# Nanobody variants against a clostridial DUF5659 protein

The starting design is a nanobody (VHH) that lies across the strands and neighbouring loops of its target, a DUF5659 domain-containing protein from Clostridia.

Starting design: QLQLVESGGGLVQAGGSLRLSCTASGSSVAMGWFRQGPGKEREFVASIFVEYGDTYYVDSVKGRFTISRDNAKNTLYLQMNSLKSEDTAVYYCAALTEDSPDGFQHWGKGTRVTVSS

Target: MKREPFYTKDLHFAAYLLLEGYQPEIKVPFQGAKKVMFLYPEADFSTLRDLRTRFEGDKNLTVNLFDYVRAMRELGDRINYIKRETLKKEAGQNDRNEATGQQPTI

Backbone model:
């Protein structure tokens, strides 16, 4: 049985979660939002909450630096993509005429 | 600060339908329904992102419950069809605002739903 979906705005934690094997859904929460939301609807909520606590407080937590940098880059690219697609749909601004779809809904 | 007021709870026979409402006093990023049955822990039921309308459901209600919003009225709905006795609970409206660091942090007082067999 699925529990509460886990949400975070923390990019650094989301990159850590990528290394732990958790893929986010990335959402722009409202028009003009500065930060995206990372959503994990299929993951066990308590497991991710425990990982959050470790991430923020465990001074001995380590990751492979190369892998973490790549995870951060991947999320950065996905955030930029989602923001561009959201802007195209909202305002018809100086957008490109690209036929790029949104990620599937869960 | 953000106030959430639920309504629409009541007594209904199994197989029946009921619609819950929740009116919010301010803006939110996401809204949802949780429930707490007798002697049980509170559990997630459904959520919706306010701006773009993405929805999420617990498996036990998929196909039976529909979450929706009326943006003009700032009101969240839960349409509950094919109700079962295990759906008996106090249903809480919840909201996630821009200031919420993780998860839902604003809660209503709840509305009671009783499903008789």
């Amino acid at each position: 049985m699925k529990r509460e979906p886990f949400y975070t705005k923390d990019l650094h934690f989301a990159a850590y979660l990528l290394l732990e094997g958790y893929q986010p859904e990335i959402k722009v929460p409202f028009q003009g939002a500065k930060k995206v939301m990372f959503l994990y609807p299929e993951a066990d909520f308590s497991t991710l909450r425990d990982l959050r606590t470790r991430f923020e407080g465990d001074k001995n937590l380590t990751v492979n630096l190369f892998d973490y940098v790549r995870a951060m880059r991947e999320l950065g690219d996905r955030i930029n993509y989602i923001k561009r697609e959201t802007l195209k749909k909202e305002a018809g601004q100086n957008d490109r005429n690209e036929a790029t779809g949104q990620q599937p809904t869960i | 600060q953000l106030q959430l007021v639920e309504s629409g709870g009541g007594l209904v026979q199994a197989g029946g339908s009921l619609r819950l409402s929740c009116t919010a006093s301010g803006s939110s990023v996401a809204m949802g329904w949780f429930r707490q049955g007798p002697g049980k822990e509170r559990e997630f039921v459904a959520s919706i992102f306010v701006e773009y309308g993405d929805t999420y459901y617990v498996d036990s209600v998929k196909g039976r419950f529909t979450i929706s919003r009326d943006n003009a009225k700032n009101t969240l709905y839960l349409q509950m069809n094919s109700l079962k006795s295990e759906d008996t609970a106090v249903y809480y409206c919840a909201a996630l605002t821009e200031d919420s660091p993780d998860g839902f942090q604003h809660w209503g007082k709840g509305t009671r739903v009783t499903v008789s067999s």

All structures and binding changes here are computed predictions, not measurements. Residues are numbered sequentially along each chain, not by an antibody scheme.

On the target's strands, binder F49 rests against K27, M37 and L39, binder D54 forms a salt bridge with K27, and binder Y56 hydrogen-bonds to E25. Binder F34 and F44 cover the target's N-terminal stretch, while binder V29 and E51 meet its loop at F30. The binder's CDR3 loop, including positions 96 to 104, runs along target Y7, T8 and K9. This design is the first running best, and each mutant is built on the running best of the moment.

1. How should Y52H+Y56V rank against the running best in predicted binding? Far below it, so neither swap is kept. Binder Y52 touches target V28 and T86 and hydrogen-bonds to E90, while binder Y56 bonds to target E25 and lies against L39 and P41. Without these tyrosines the nanobody cannot be placed reliably, and the damage cannot be divided between the swaps.

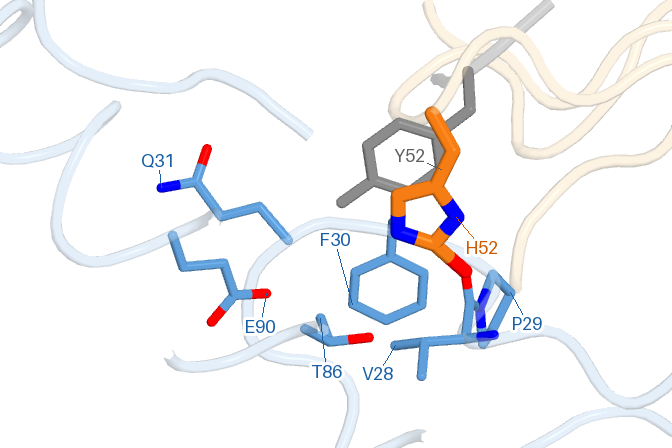
Y52H near target V28, T86 and E90, with the old side chain gray, the new one orange and target residues blue. Only one of the repeated predictions is pictured each time, with dashes for its possible hydrogen bonds; the discussion ignores those that don't recur across predictions.

2. Is E98I+D99Q predicted to damage binding? It isn't; binding is about the same, and the running best stands. Like the glutamate, binder I98 touches target F30 and hydrogen-bonds through its backbone to target K9, a bond that needs no particular side chain. Binder D99 only grazes K9, so Q99 probably gives up little by losing touch.

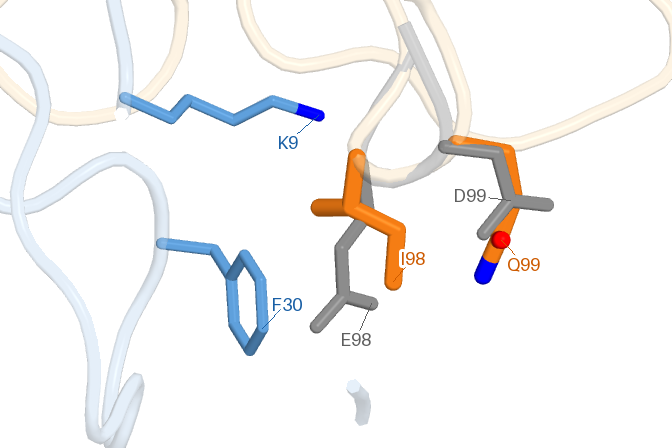
E98I+D99Q beside target K9 and F30.

3. Is D102E a gain, a loss or neutral for predicted binding? A gain, and it enters the running best. Binder E102 keeps the salt bridge to target R52 but lets go of target T8. Target Y7 gains a hydrogen bond from the backbone of binder G103 while losing contact with binder S47 and F49. The longer acid may let CDR3 settle differently while still reaching R52.

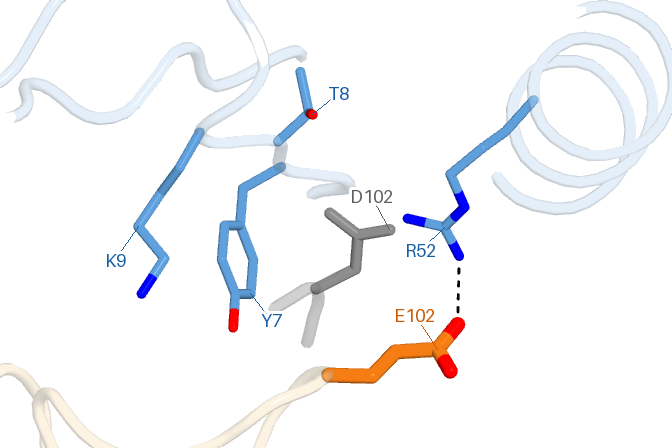
D102E with target Y7, T8, K9 and R52.

4. Where should S47K+F49V rank in predicted binding? Far below the running best, which stays. Binder S47 only brushes target P5, but binder F49 covers the hydrophobic target residues M37 and L39. The mutant has no dependable placement. Valine may leave that patch uncovered, or lysine may bring a long, charged side chain where it fits poorly.

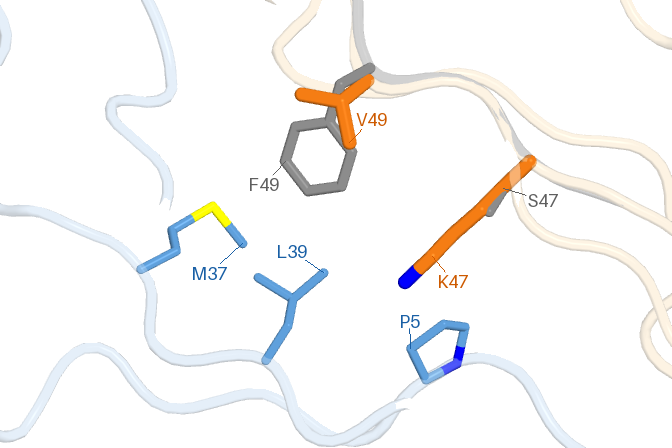
S47K+F49V laid onto the earlier design's pose, with target P5, M37 and L39.

5. Is Y56V+S100M expected to damage binding? It is; predicted binding suffers badly, and the mutant is dropped. In the running best, binder Y56 lies against target P5, L39 and P41 and hydrogen-bonds to E25, whereas binder S100 hardly reaches target Y7 and K9. No trustworthy complex emerges for the mutant. The lost tyrosine is the likelier cause, though it is not tested alone.

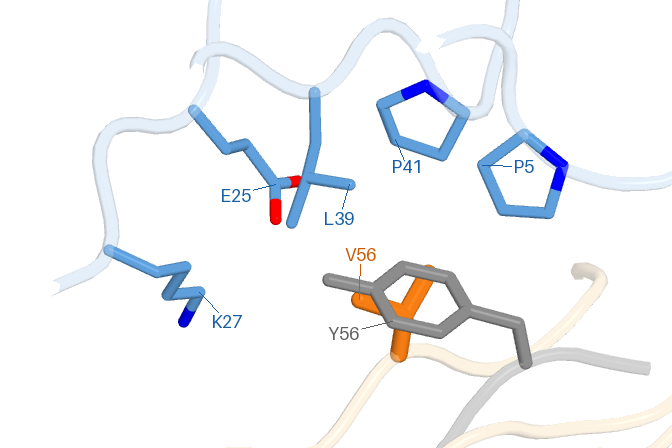
Y56V among target P5, E25, L39 and P41.

6. Does Y52R+Y56N count as a predicted gain, loss or neutral change? A large loss, and it is set aside. Both binder tyrosines go, with their hydrogen bonds to target E90 and E25, and the nanobody's position becomes uncertain. Arginine and asparagine can also donate hydrogen bonds, so polarity alone seems unable to replace the shape and reach of this pair.

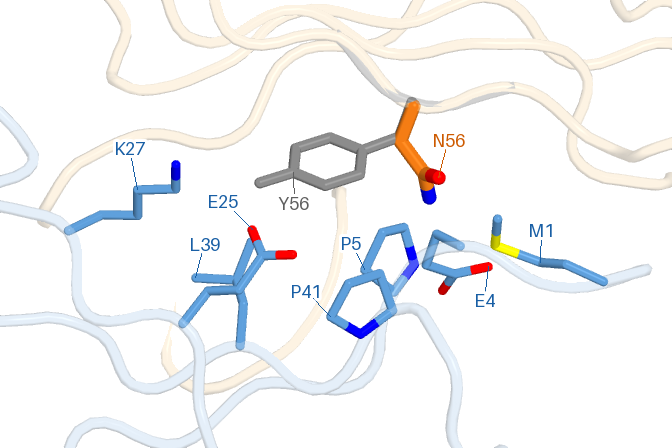
Y56N laid onto the earlier design's pose, near target P5, E25, L39 and P41.

7. How should V29A+F49W rank in predicted binding? Below the running best, so it is not kept. Binder A29 still touches target P29 but trades F30 for M37. Binder W49 covers target M37 and L39 just as phenylalanine does, so the larger ring finds no new partner. A few contacts appear elsewhere, and the contacts give no clear reason for the decline.

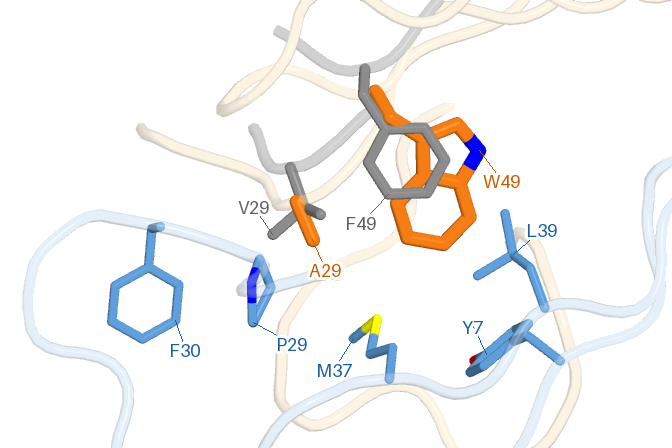
V29A+F49W with target P29, F30, M37 and L39.

8. Is L96N+E98I predicted to damage binding? It is, severely, and the running best stands. Binder N96 hydrogen-bonds to target Y7 where leucine lay against it, and binder I98 loses hold of target K9 and F30. The nanobody shifts, and its Y56 parts from target E25 and L39. Since E98I is tolerated in mutant 2, suspicion falls on the polar residue at 96, although the backgrounds differ.

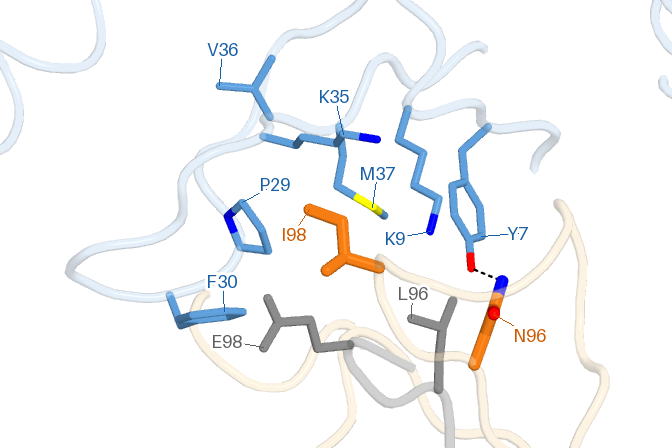
L96N+E98I near target Y7, K9, F30 and M37.

9. Is E51Y a gain, a loss or neutral for predicted binding? Neutral, so the running best is unchanged. Binder E51 touches only target F30, whereas Y51 spreads along the target loop from V28 to Q31 and hydrogen-bonds to E90. Binder D54 meanwhile stops resting against target K27. More contacts need not mean a better prediction.

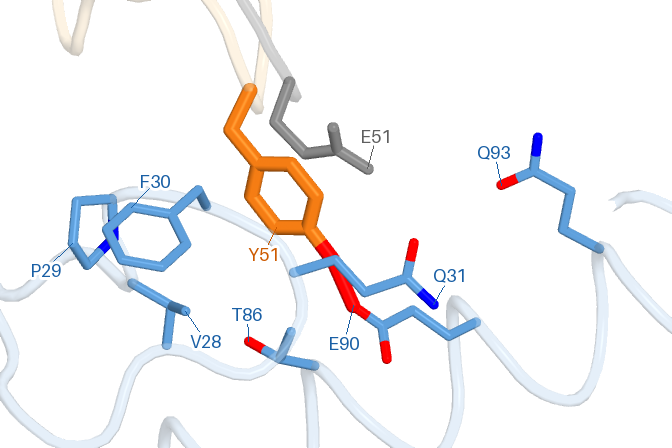
E51Y beside target V28, P29, F30, Q31 and E90.

10. Where should Y52E+S100Q rank in predicted binding? Level with the running best, which stays. Binder E52 gives up target T86 and E90 but meets K27 and hydrogen-bonds to the backbone of V28. Binder Q100 adds a backbone bond to target Y7. Tyrosine thus appears replaceable at 52, which points to position 56 as the main trouble in mutants 1 and 6.

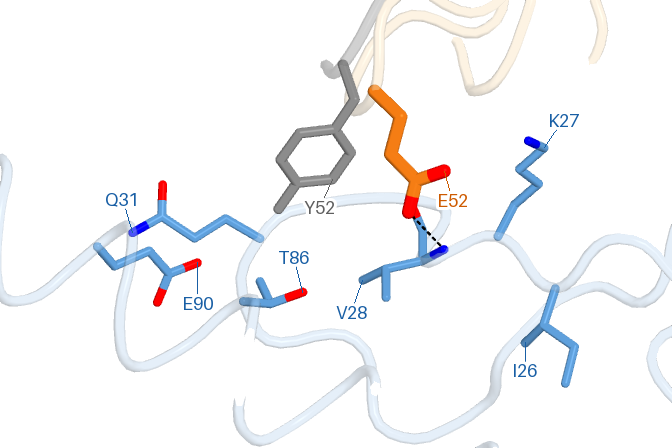
Y52E with target K27, V28, T86 and E90.

11. Is E51I+L96E expected to damage binding? It is; predicted binding falls sharply, and both swaps are dropped. Binder I51 touches target P29 instead of F30, and binder E96 gains a hydrogen bond to target Y7 and a salt bridge with K9. But the nanobody moves, taking its F34 off target E4 and its F44 off R3 and E4. As in mutant 8, a polar residue at 96 may win local bonds at the expense of the overall fit.

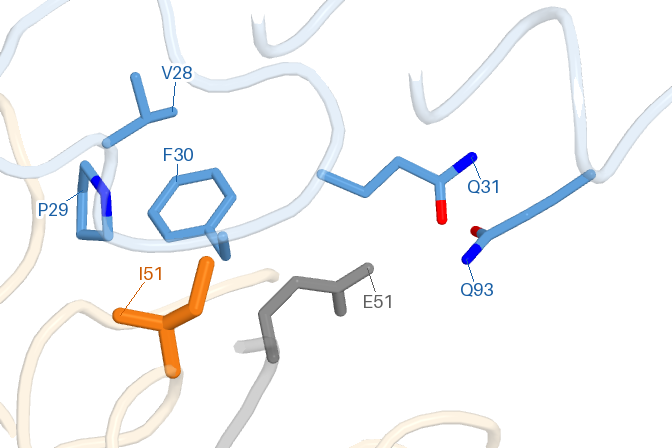
E51I near target V28, P29, F30 and Q31.

12. Does V29F count as a predicted gain, loss or neutral change? A loss, so valine stays. Binder F29 keeps target P29 and F30 and also reaches M37, but the nanobody shifts. Binder E102 loses its salt bridge to target R52, and binder G103 its bond to target Y7. The ring is probably too bulky to fit without displacing CDR3.

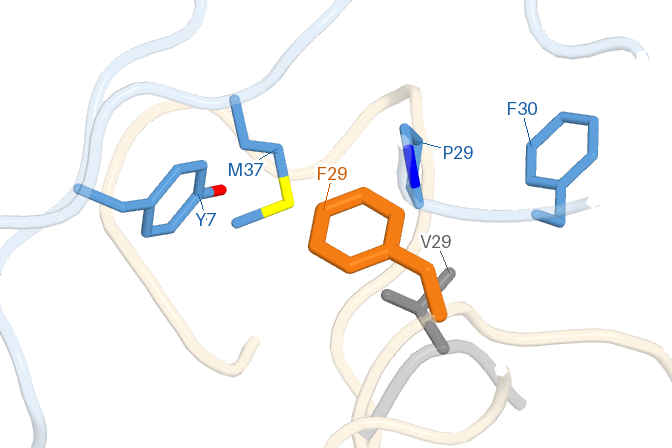
V29F with target Y7, P29, F30 and M37.

13. How should E51Y+E98D rank in predicted binding? Above the running best, which it replaces. Binder Y51 lies against target V28, F30, Q31 and T86 and hydrogen-bonds to E90. Binder D98 keeps the backbone bond to target K9 and adds a salt bridge to it, although binder E102 loses its bridge to target R52. Since E51Y alone is neutral, E98D seems to make the difference, by itself or together with the tyrosine. The shorter acid may hold its charge closer to the lysine.

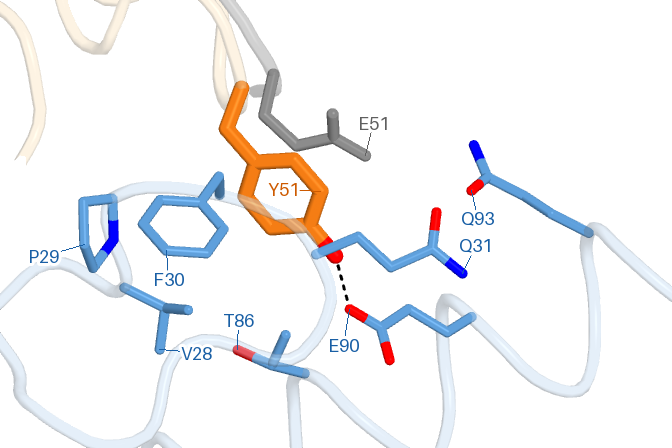
E51Y among target V28, F30, Q31, T86 and E90.

14. Is V50M+Y52L predicted to damage binding? It isn't; predicted binding improves, and both swaps join the running best. Binder Y52 touches target K27 and V28 and hydrogen-bonds to T86, whereas L52 merely skims T86. Binder V50 has no lasting target contact, and M50 only grazes target T105. These contacts do not explain the gain, and neither swap can be credited alone.

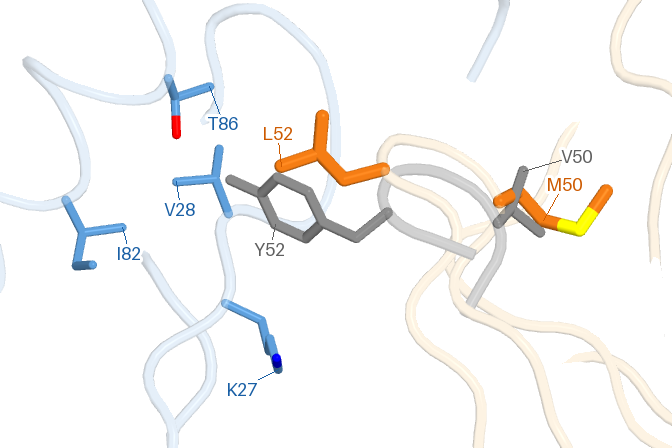
V50M+Y52L with target K27, V28, I82 and T86.

15. Is Y56L+G103S a gain, a loss or neutral for predicted binding? A large loss, and it is discarded. Binder L56 still meets target P5 and P41 but loses L39 and the tyrosine's hydrogen bonds to E25 and K27. Binder S103 touches target F45 in place of glycine's backbone bond to Y7. Each swap removes hydrogen bonding, so both may contribute.

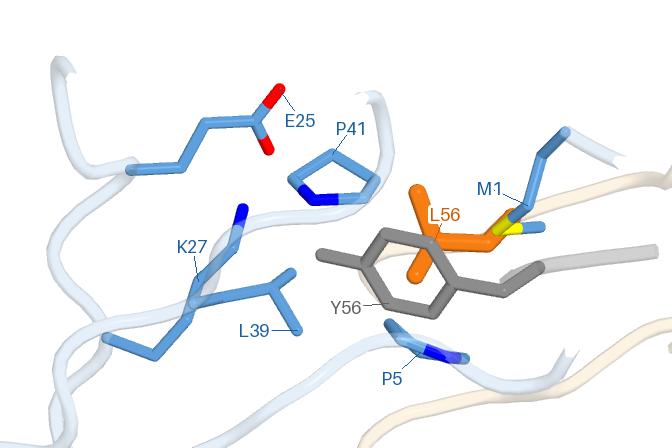
Y56L near target P5, E25, K27, L39 and P41.

16. Where should V29I+S47R rank in predicted binding? Below the running best, which holds. Binder I29 touches target F30 as well as P29, and binder R47 scarcely reaches target L39. Despite new contacts with target K2 and K89, binder Y56 loses L39 and its bonds to E25 and K27. The long arginine may crowd the tyrosine, though the extra bulk at 29 could also matter.

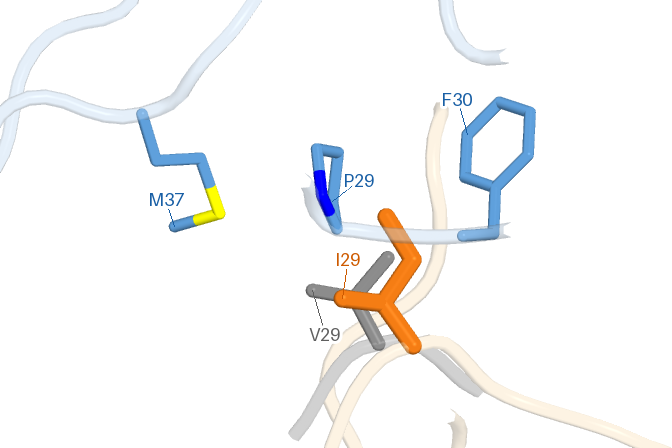
V29I beside target P29, F30 and M37.

17. Is G103L expected to damage binding? It is; predicted binding suffers, and glycine stays. Like serine in mutant 15, binder L103 meets target F45 and loses the backbone bond to Y7. New contacts between binder E102 and target T8 do not make up for it. Glycine probably permits a close approach or backbone shape that a side chain hinders.

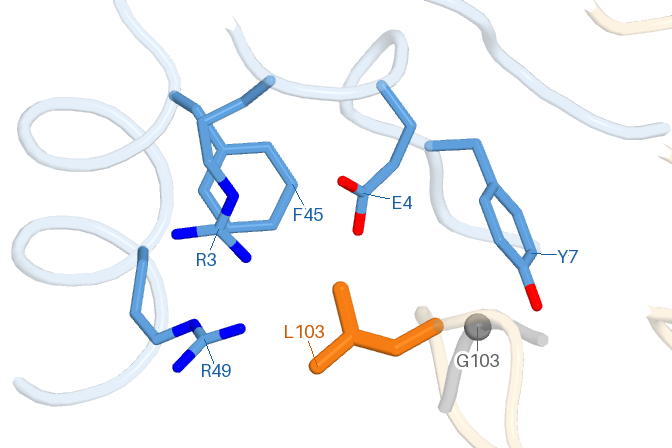
G103L with target E4, Y7 and F45.

18. Does Y56F+D98Q count as a predicted gain, loss or neutral change? A large loss, and neither swap is kept. Binder F56 still lies against target P5, L39 and P41 but has no hydroxyl to bond with E25 and K27. Binder Q98 retains target F30 and the backbone bond to K9 but loses the salt bridge. With the packing partners unchanged, the missing polar interactions are the likely cause, in unknown shares.

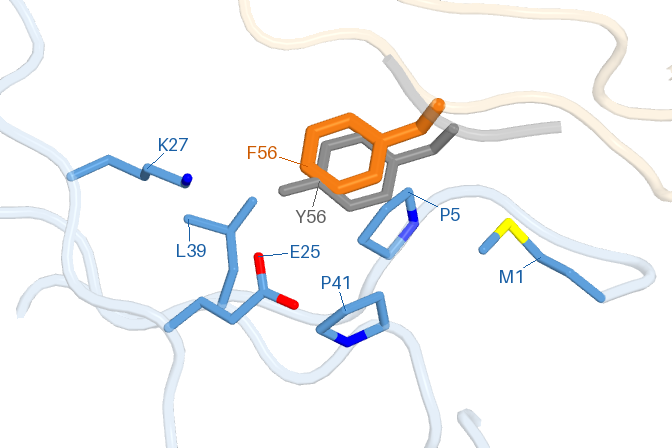
Y56F among target P5, E25, K27, L39 and P41.

The best design overall is mutant 14, which carries V50M+E51Y+Y52L+E98D+D102E relative to the start. It ranks far above the start in predicted binding, and its interface is modelled with confidence.

Final design: QLQLVESGGGLVQAGGSLRLSCTASGSSVAMGWFRQGPGKEREFVASIFMYLGDTYYVDSVKGRFTISRDNAKNTLYLQMNSLKSEDTAVYYCAALTDDSPEGFQHWGKGTRVTVSS

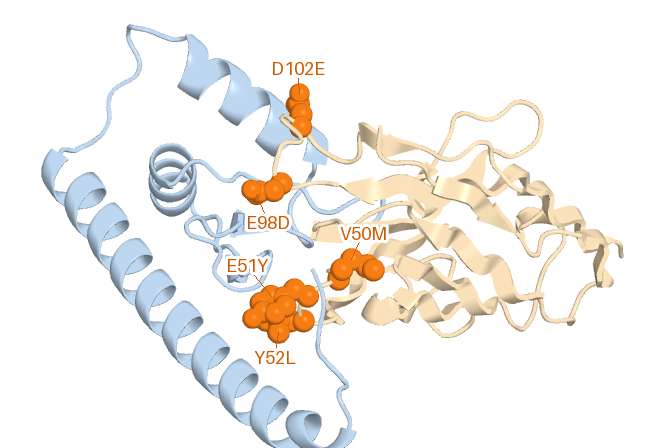
The whole final complex, with the target pale blue, the binder pale orange and the side chains that differ from the start as orange spheres.

Against this target's strands, the predictions favor tyrosine at binder position 56, with its ring on target P5, L39 and P41 and its hydroxyl available to E25 and K27. Every mutant that replaces it fares far worse, though each carries a second swap. Nearby, the best design keeps binder F49 over target M37 and L39, binder D54 paired with target K27, and binder F34 and F44 on the target's N-terminal stretch.

In the binder's CDR3, the predictions favor hydrophobic L96 against target Y7, the short acid D98 beside target K9, the longer acid E102 near target R52, and G103 bonding through its backbone to target Y7. Around the target's F30 loop, they favor a modest valine at binder position 29 and, in company with D98, tyrosine at 51. Binder position 52 is more forgiving, and leucine does well there alongside M50.

The changes to avoid, on these predictions, are replacing binder Y56, putting a large ring at 29 and adding a side chain at 103. Paired swaps also warn, less directly, against polar residues at binder position 96, long basic ones at 47 and resizing binder F49. Extra contacts tend not to pay when they pull the nanobody away from those it already makes.